The target was a polymerase beta nucleotidyltransferase domain-containing protein from an unclassified Nitrospirota bacterium, possibly a single domain of it: MLRTTRRERIKSLAEDFNLDLIILFRMESKGLSCKKNDIDIAVRCNKKECDTHWDRGLVKAMADIFNNSRIALYQINEADPFLLFEIAYDGVPIYEKTQETYAAFQAWALDKFKKAEATLKQAQAMARL

The starting binder was a 119-residue nanobody, numbered here sequentially along its chain: QVQLQESGGGLVQAGGSLRLSCAASGITLSNYHMAWYRQTPGKQRERIAIISLLGRAYYVDSVKGRFTISRDDAKNTMYLQMNSLIPEDTAVYYCNLFLFRGSVMLEFWGRGTQVTVSS

Predicted structure:
Amino acid sequence: MLRTTRRERIKSLAEDFNLDLIILFRMESKGLSCKKNDIDIAVRCNKKECDTHWDRGLVKAMADIFNNSRIALYQINEADPFLLFEIAYDGVPIYEKTQETYAAFQAWALDKFKKAEATLKQAQAMARL
Amino acid sequence: QVQLQESGGGLVQAGGSLRLSCAASGITLSNYHMAWYRQTPGKQRERIAIISLLGRAYYVDSVKGRFTISRDDAKNTMYLQMNSLIPEDTAVYYCNLFLFRGSVMLEFWGRGTQVTVSS
């Protein structure tokens, strides 16, 4: 009869999988290959070494919580800086371990993006034709 | 093994339009961010547009509003639609794929296609 709220289930899931951040976001639909997924979710593991095999159980748990089997998970611990920036720009946090977790992620993602842009400029200067 | 080939360049009058294509073989474009660069003789190659693997486009100010980058991952092809061309757009245009793995960047280049805009 009494049911755990979606927010409470997400919190439990984050604790079980040692996540400190869960972000709901939406890929731009124009020309994107991810049109098949209804829900895009980015997660950050709070442990130094995240086991990639736990993500199968995580996908199933998320599908159960959202009642939707079309879930795409993105692990942001090792994500490309452009991907990180887009998640930070378009995302909505649905779980943060602390109130400042998402804001710190946004600042960190911006810094990674600026460094990646600098590397692109350096590679541009090194391209010789 | 990886080959990127630009096409669609040529001579066009100012105010005209061109559509560049970049076709790839030996690599799957959907796994990469893609960019267009251009270069005039004696100058460094300039990145003018990026389209991320998620489809978000970024432009430098000099082409914003006139150029549109797009990707068709099913056709393994990237495009650059160039409108309202001006003589300053005259350059060799190169397609580029890139992706970061940590601090290391994987990168591939096309051979380039000439665009010449006459006044």
């Amino acid at each position: 009869m009494l049911r755990t709220t979606r927010r409470e289930r997400i919190k439990s899931l984050a604790e079980d999988f040692n996540l400190d951040l869960i972000i709901l976001f939406r890929m731009e639909s124009k020309g994107l290959s991810c049109k098949k997924n209804d829900i895009d979710i980015a997660v950050r593991c709070n442990k130094k070494e995240c086991d990639t095999h736990w993500d199968r159980g995580l996908v199933k748990a998320m599908a159960d919580i959202f009642n939707n089997s079309r879930i795409a998970l993105y692990q942001i611990n090792e994500a490309d800086p452009f991907l990180l920036f887009e998640i930070a720009y378009d995302g909505v946090p649905i779980y943060e371990k602390t109130q400042e977790t998402y804001a710190a992620f946004q600042a960190w993602a911006l810094d990674k993006f600026k460094k990646a842009e600098a590397t692109l400029k350096q590679a541009q200067a090194m391209a010789r034709l | 093994q990886v080959q990127l080939q630009e096409s669609g360049g040529g001579l066009v009058q100012a105010g005209g339009s061109l559509r560049l294509s970049c076709a790839a073989s030996g690599i799957t474009l959907s796994n990469y961010h893609m960019a267009w660069y251009r270069q005039t003789p004696g100058k460094q190659r300039e990145r003018i547009a990026i389209i991320s693997l998620l489809g978000r486009a970024y432009y430098v100010d000099s082409v914003k509003g006139r150029f549109t980058i797009s990707r068709d991952d099913a056709k393994n092809t990237m495009y650059l639609q160039m409108n309202s061309l001006i003589p300053e757009d005259t350059a060799v245009y190169y397609c580029n794929l890139f992706l970061f793995r940590g601090s290391v960047m994987l990168e591939f280049w096309g051979r380039g296609t000439q665009v010449t805009v006459s006044s």

The site comprised a target loop from Arg26 to Leu32, a mostly helical stretch from Asp80 to Asp90, and a helical surface from Phe113 to Arg128. All structures were modeled, so every effect on binding described here is a prediction and not a measurement. The starting nanobody could not be placed on the target with confidence. Each candidate was built from and compared with the best design up to that point, called the parent.

The first candidate, L54N in CDR2, underperformed in silico. It exchanged a hydrophobic side chain for a polar amide of similar size. Neither version had a reliable binding mode, so no contact could explain the difference, and the starting design remained the parent.

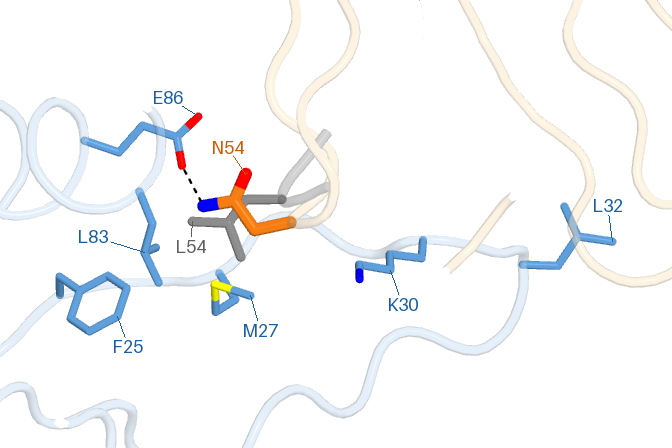
L54N is shown near target Phe25, Met27, Leu83 and Glu86, with the old side chain gray, the new one orange and target residues blue. The close-ups each come from a single predicted structure, whose polar contacts are dashed; the text follows the consensus of the predictions, so the two can differ.

S52A, also in CDR2, was predicted to be strongly beneficial. With only a hydroxyl removed, the nanobody took up a defined pose in which Ala52 rested against target Glu86. A methyl group plausibly suited this close approach better than a hydroxyl, which must shed water and find a hydrogen-bond partner when buried. This candidate became the parent.

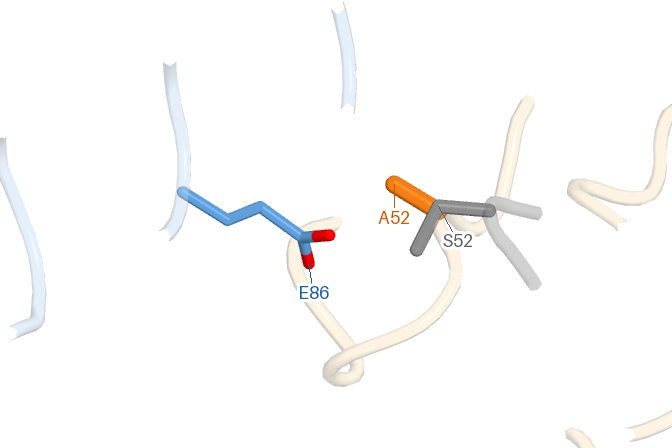
S52A is shown beside target Glu86.

The combination of L29I, L54A and A57T was expected to give a stronger binder. Leu54 had lain against target Phe25, Leu83 and Glu86; Ala54 traded Leu83 for Met27 and kept the backbone hydrogen bond to Glu86. In CDR1, Ile29 only grazed target Ser29, while Thr57 in CDR2, like the alanine before it, made no lasting contact.

Nearby, binder Leu53 gained contact with Met27, and the backbones of binder Ser30 and Leu53 formed hydrogen bonds with target Ser29. The smaller residue at 54 may have let the loops settle closer, though its contribution was not isolated. All three mutations were carried forward.

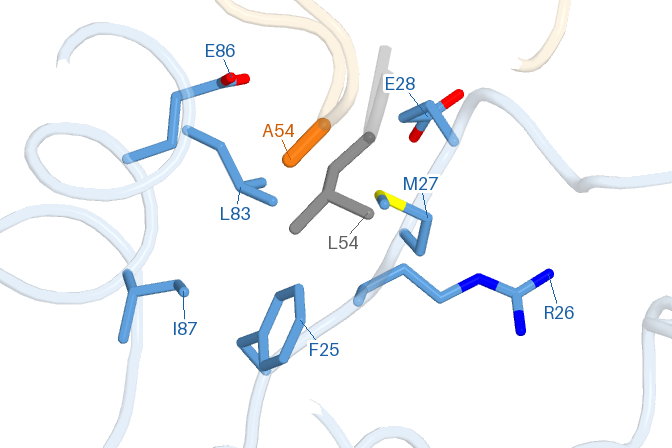
L54A is shown among target Phe25, Met27, Leu83 and Glu86.

S30G, I50Y and Y58L together were computed to be highly unfavorable, and the model no longer settled on a pose. In the parent's CDR2, Ile50 and Tyr58 both met target Phe82, with Tyr58 also reaching Phe113. A tyrosine at 50 may have crowded Phe82 while leucine at 58 gave up aromatic surface. Glycine could also have loosened CDR1, where Ser30 had touched the target loop.

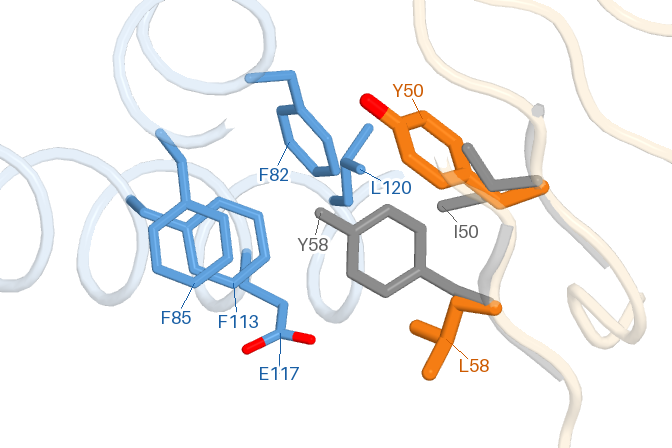
Y58L and I50Y are laid onto the parent's pose near target Phe82, Phe85 and Phe113.

A candidate carrying S30N, A52G and A54F was expected to be a weaker binder. Phe54 reached target Tyr74 and Leu83 and made a backbone hydrogen bond with Glu28, but the pose shifted. Gly52 scarcely met Glu86, Asn30 only brushed target Lys36, and binder Leu53 lost its hold on Met27 and Ser29. The new contacts, including one between binder Tyr58 and target Phe85, apparently did not make up for those lost.

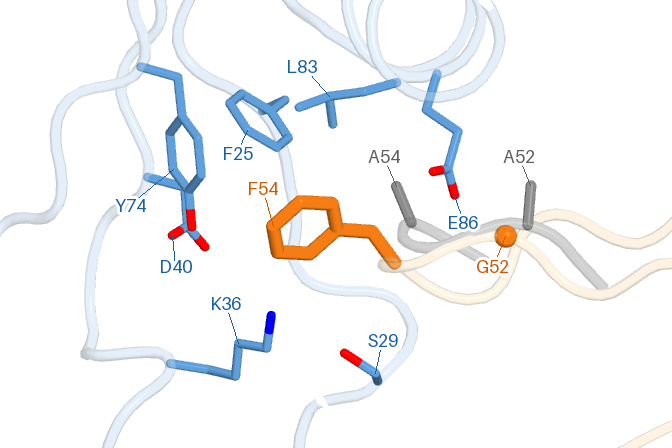
A54F and A52G are shown with target Phe25, Tyr74, Leu83 and Glu86.

A52S with Y58F and F100I underperformed by a wide margin in silico. The parent's Phe100, in CDR3, had nestled among target Asp80, Pro81, Phe82, Ala116, Thr119 and Leu120, with its backbone hydrogen-bonded to Asp80. The candidate bound in a different pose, with Ile100 against Phe82, Phe85 and Phe113, Ser52 hydrogen-bonded to Tyr89 and Asp90, and Phe58 beside Tyr89 and Leu110. Branched isoleucine may have been a poor substitute for a flat ring, although the reversal of S52A was an equally reasonable suspect.

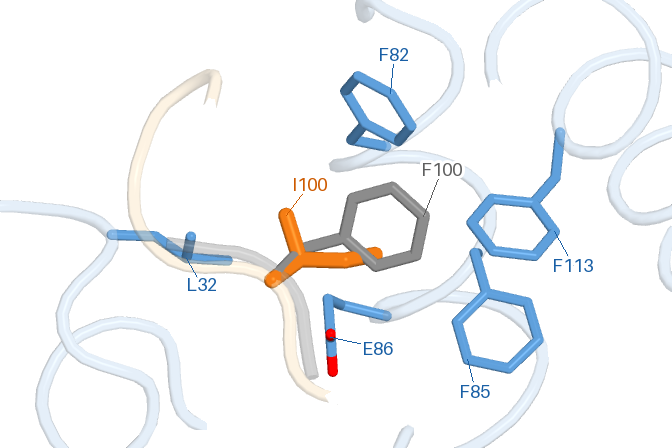
F100I is shown near target Phe82, Phe85 and Phe113, with the parent laid onto the new pose.

The set S30E, G55A and F98L was predicted to be severely deleterious, leaving no trustworthy placement. Phe98 in CDR3 had spanned target Phe82 and Leu120, a distance leucine might cover less well. Gly55 had hydrogen-bonded to Glu86 through its backbone, and a methyl group could have strained that CDR2 turn. Glu30 also brought a charge to the edge of the target loop.

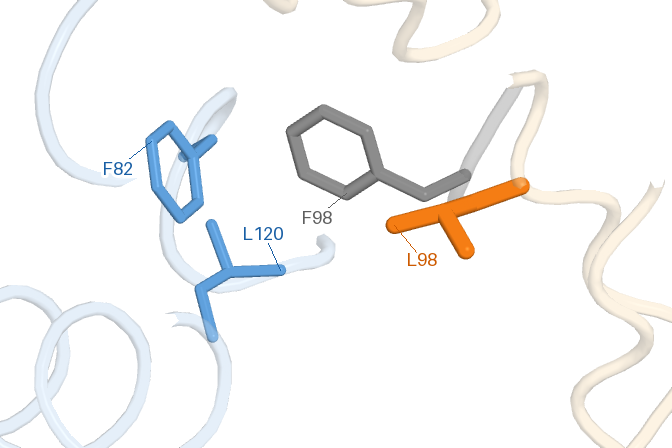
F98L is laid onto the parent's pose with target Phe82 and Leu120.

Three CDR2 mutations, L53V, A54T and R56T, were expected to make a much weaker binder. No dependable pose emerged. All three parent residues had offered backbone hydrogen bonds to target Glu86, and Arg56 had also lain against Phe85 and formed a salt bridge with Asp90. Threonine could not supply that charge or reach, and three beta-branched residues may have distorted the turn.

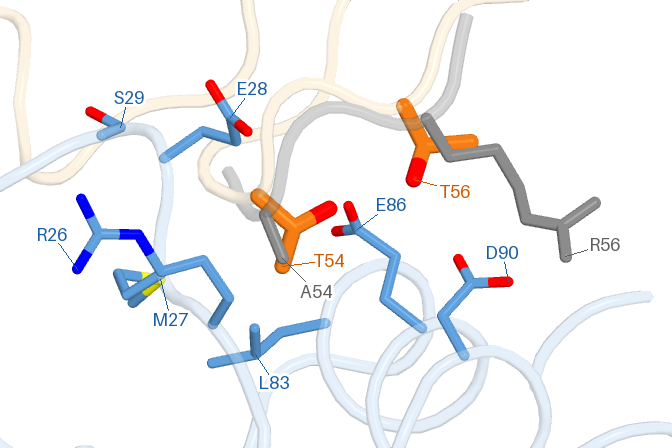
R56T and A54T are laid onto the parent's pose near target Met27, Glu86 and Asp90.

I50V, L53I and F98L were computed to be very unfavorable as a group, and the binding mode became uncertain. Each swap kept a hydrophobic side chain, but positions 50 and 98 both lost bulk beside target Phe82. Isoleucine at 53 moved the branch point of a side chain that had fitted against Met27 and Leu83. This suggested that shape mattered as well as hydrophobicity.

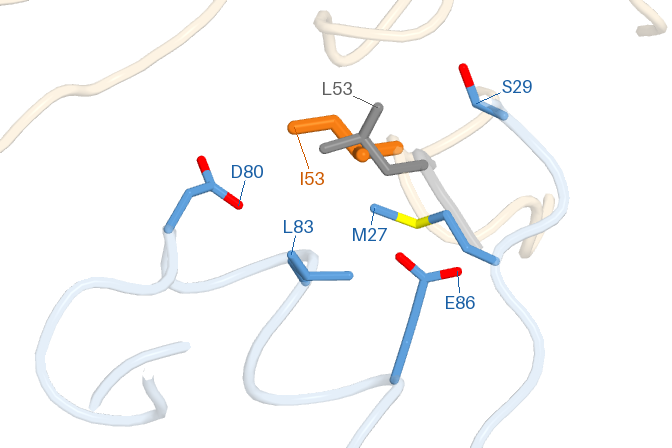
L53I is laid onto the parent's pose among target Met27, Ser29, Leu83 and Glu86.

The candidate with T28D, I50V and F100D heavily underperformed in silico and could not be docked convincingly. Thr28 in CDR1 had made no persistent contact, and Val50 again shortened a partner of target Phe82. Asp100 seemed the likeliest cause, since it would put a carboxylate into a largely nonpolar hollow next to the like-charged target Asp80.

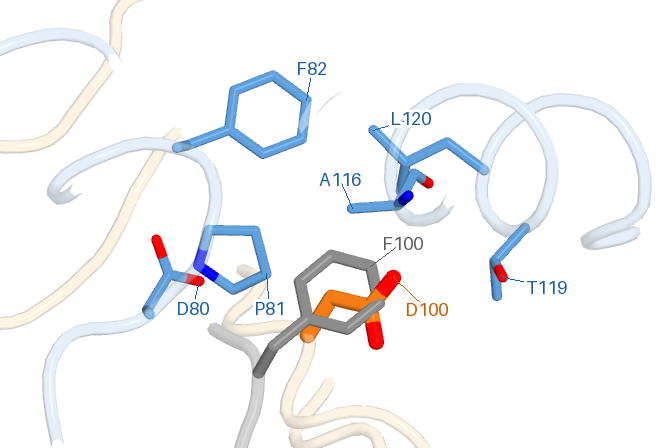
F100D is laid onto the parent's pose among target Asp80, Pro81, Phe82 and Leu120.

Combining A52S, L53I and F100I was predicted to be deleterious. The nanobody again adopted another pose, with Ser52 at target Tyr89 and Ile100 against Phe82, Phe85 and Phe113. Ile53 merely skimmed target Ser29 and Asp90, without leucine's backbone hydrogen bonds. Both candidates pairing A52S with F100I thus relocated in a similar way, but neither showed which mutation was responsible.

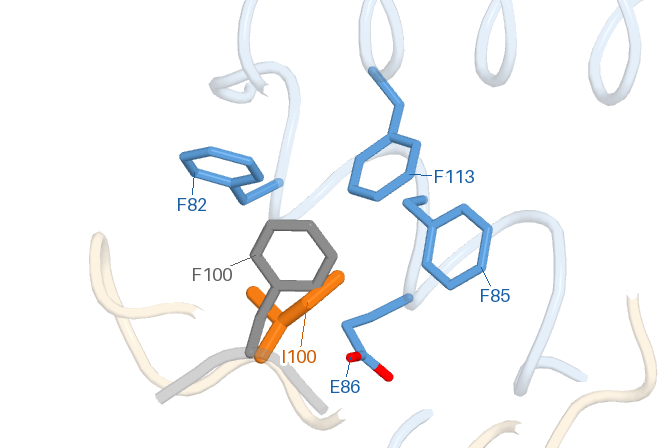
F100I is shown with target Phe82, Phe85, Glu86 and Phe113, with the parent laid onto the new pose.

With L53P, A54D and L99F, the nanobody was expected to be a far weaker binder. Its pose changed, and none of the three new residues stayed in contact with the target. Proline lacks the amide hydrogen needed to donate a backbone hydrogen bond, and Asp54 would have faced the negative charge of target Glu86, so either could have dislodged CDR2. The contact of CDR3 Leu99 with target Asp80 also disappeared.

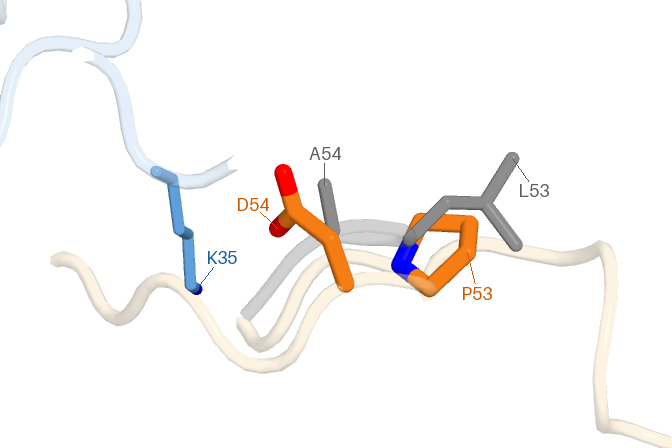
A54D and L53P are shown with target Lys35, with the parent laid onto the new pose.

A52N, A54Q and F98Y proved strongly unfavorable in the computation, and no credible pose remained. Two alanines beside target Glu86 became larger polar amides, which probably cost both room and solvation. Tyr98 added a hydroxyl to the ring lying against target Phe82 and Leu120, though its share of the decline was unknown.

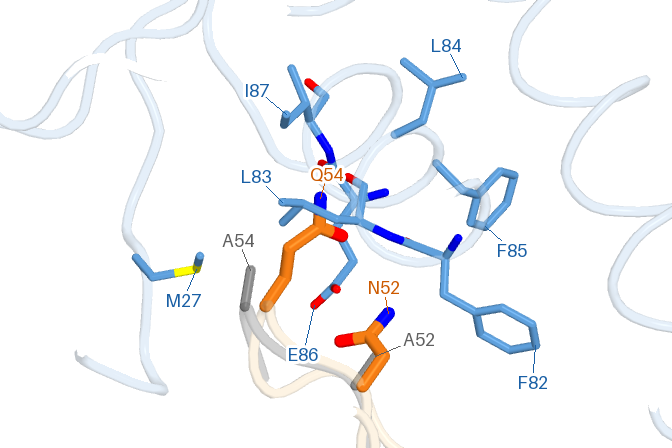
A54Q and A52N are laid onto the parent's pose near target Met27, Phe82, Leu83 and Glu86.

I29L, H33N and M105L together outperformed the parent in silico. In CDR1, His33 had hydrogen-bonded to target Asp80 while touching Phe82 and Leu83; the smaller Asn33 kept the hydrogen bond and the Phe82 contact. In CDR3, Leu105 met target Thr119 as well as the Leu120 that methionine had touched. Leu29 restored the starting residue and made no regular contact.

Binder Ala52 now also reached Phe82, and Leu53 reached Asp80. A more compact residue at 33 may have allowed this closer fit, but the gain belonged to the three mutations jointly. This candidate became the parent.

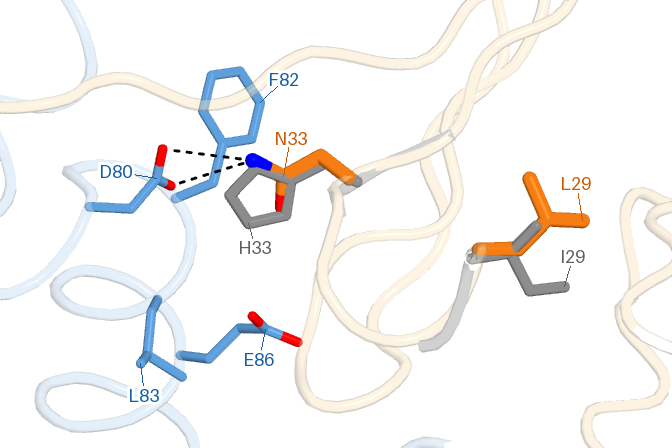
H33N and I29L are shown with target Asp80, Phe82, Leu83 and Glu86.

N31Y, G55Q and L105F were predicted to be highly deleterious, and confidence in the pose was lost. All three added bulk. Asn31 had only just reached target Gly31, and Leu105 had fitted against Thr119 and Leu120, where a ring might have been too large. As with alanine earlier, glutamine at 55 may have disturbed the glycine turn that bonded to Glu86.

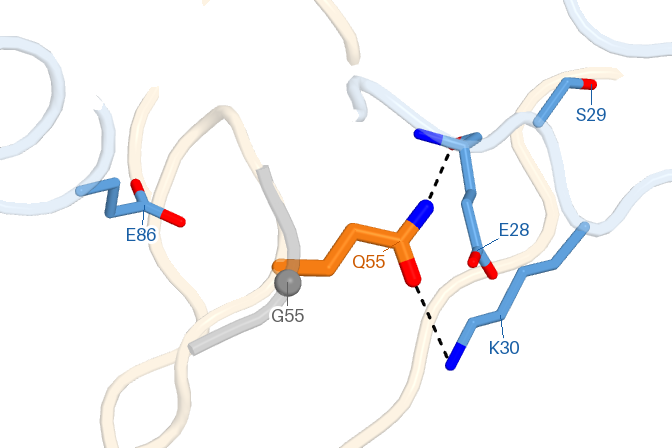
G55Q is shown near target Glu28, Ser29, Lys30 and Glu86.

A candidate bearing N33M, F100D and E107K was expected to be a considerably weaker binder, and it had no well-defined pose. Methionine could not replace the hydrogen bond from Asn33 to target Asp80, and Asp100 again substituted a charge for the ring seated by Pro81, Phe82 and Leu120. Glu107 in CDR3 had made only glancing contact with target Leu120 and Ala123, so the role of its charge reversal was unclear.

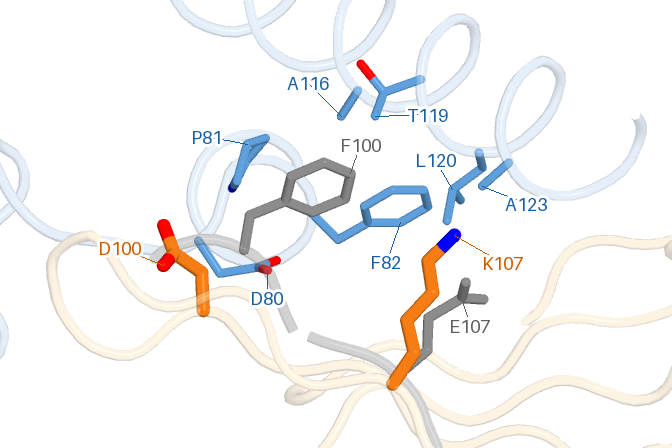
F100D and E107K are laid onto the parent's pose near target Asp80, Phe82, Leu120 and Ala123.

S30A alone was predicted to be neutral. Binder Ser30 had hydrogen-bonded to the backbone of target Gly31, whereas Ala30 made no sustained contact, and binder Leu53 also slipped away from Asp80. These interactions therefore appeared to contribute little, and the parent was retained.

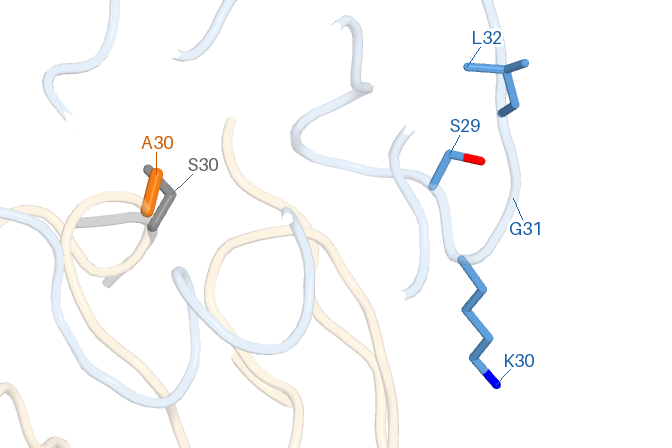
S30A is shown beside target Ser29, Lys30, Gly31 and Leu32.

The best design overall differed from the start by H33N, S52A, L54A, A57T and M105L. It was expected to be a much stronger binder, although its interface was modeled with only moderate confidence. Its sequence was: QVQLQESGGGLVQAGGSLRLSCAASGITLSNYNMAWYRQTPGKQRERIAIIALAGRTYYVDSVKGRFTISRDDAKNTMYLQMNSLIPEDTAVYYCNLFLFRGSVLLEFWGRGTQVTVSS

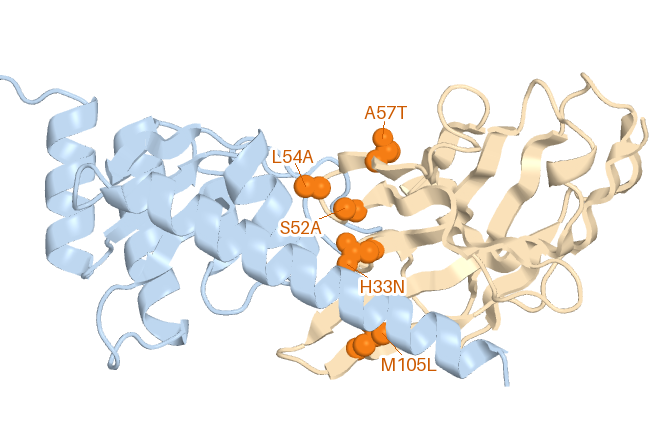
The final complex is shown with the target pale blue, the binder pale orange and the side chains that differ from the start as orange spheres.

The predictions favored a binder that surrounded target Phe82 with well-fitted nonpolar groups, namely Ile50, Ala52, Tyr58, Phe98 and Phe100. Phe100 also reached Pro81, Ala116, Thr119 and Leu120, and Leu105 covered the last two. At target Glu86, they favored a compact CDR2 turn of Ala52, Leu53, Ala54 and Gly55, with backbone hydrogen bonds from positions 53 to 56 and Arg56 extending to Asp90. Target Asp80 was suited by a small hydrogen-bonding side chain at 33 and by the backbone of Phe100. Framework Tyr37, Gln44, Arg45 and Arg47 met the target helix between Leu120 and Ala125 but were never varied.

The models disfavored candidates with polar residues at 52 or 54, a replacement for Gly55, beta-branching or proline at 53, acid near Asp80 or Glu86, or less hydrophobic bulk around Phe82. Most of those warnings came from combined mutations and remained inferences. The clearest single preference was for alanine over serine at 52, while the hydroxyl at position 30 appeared dispensable.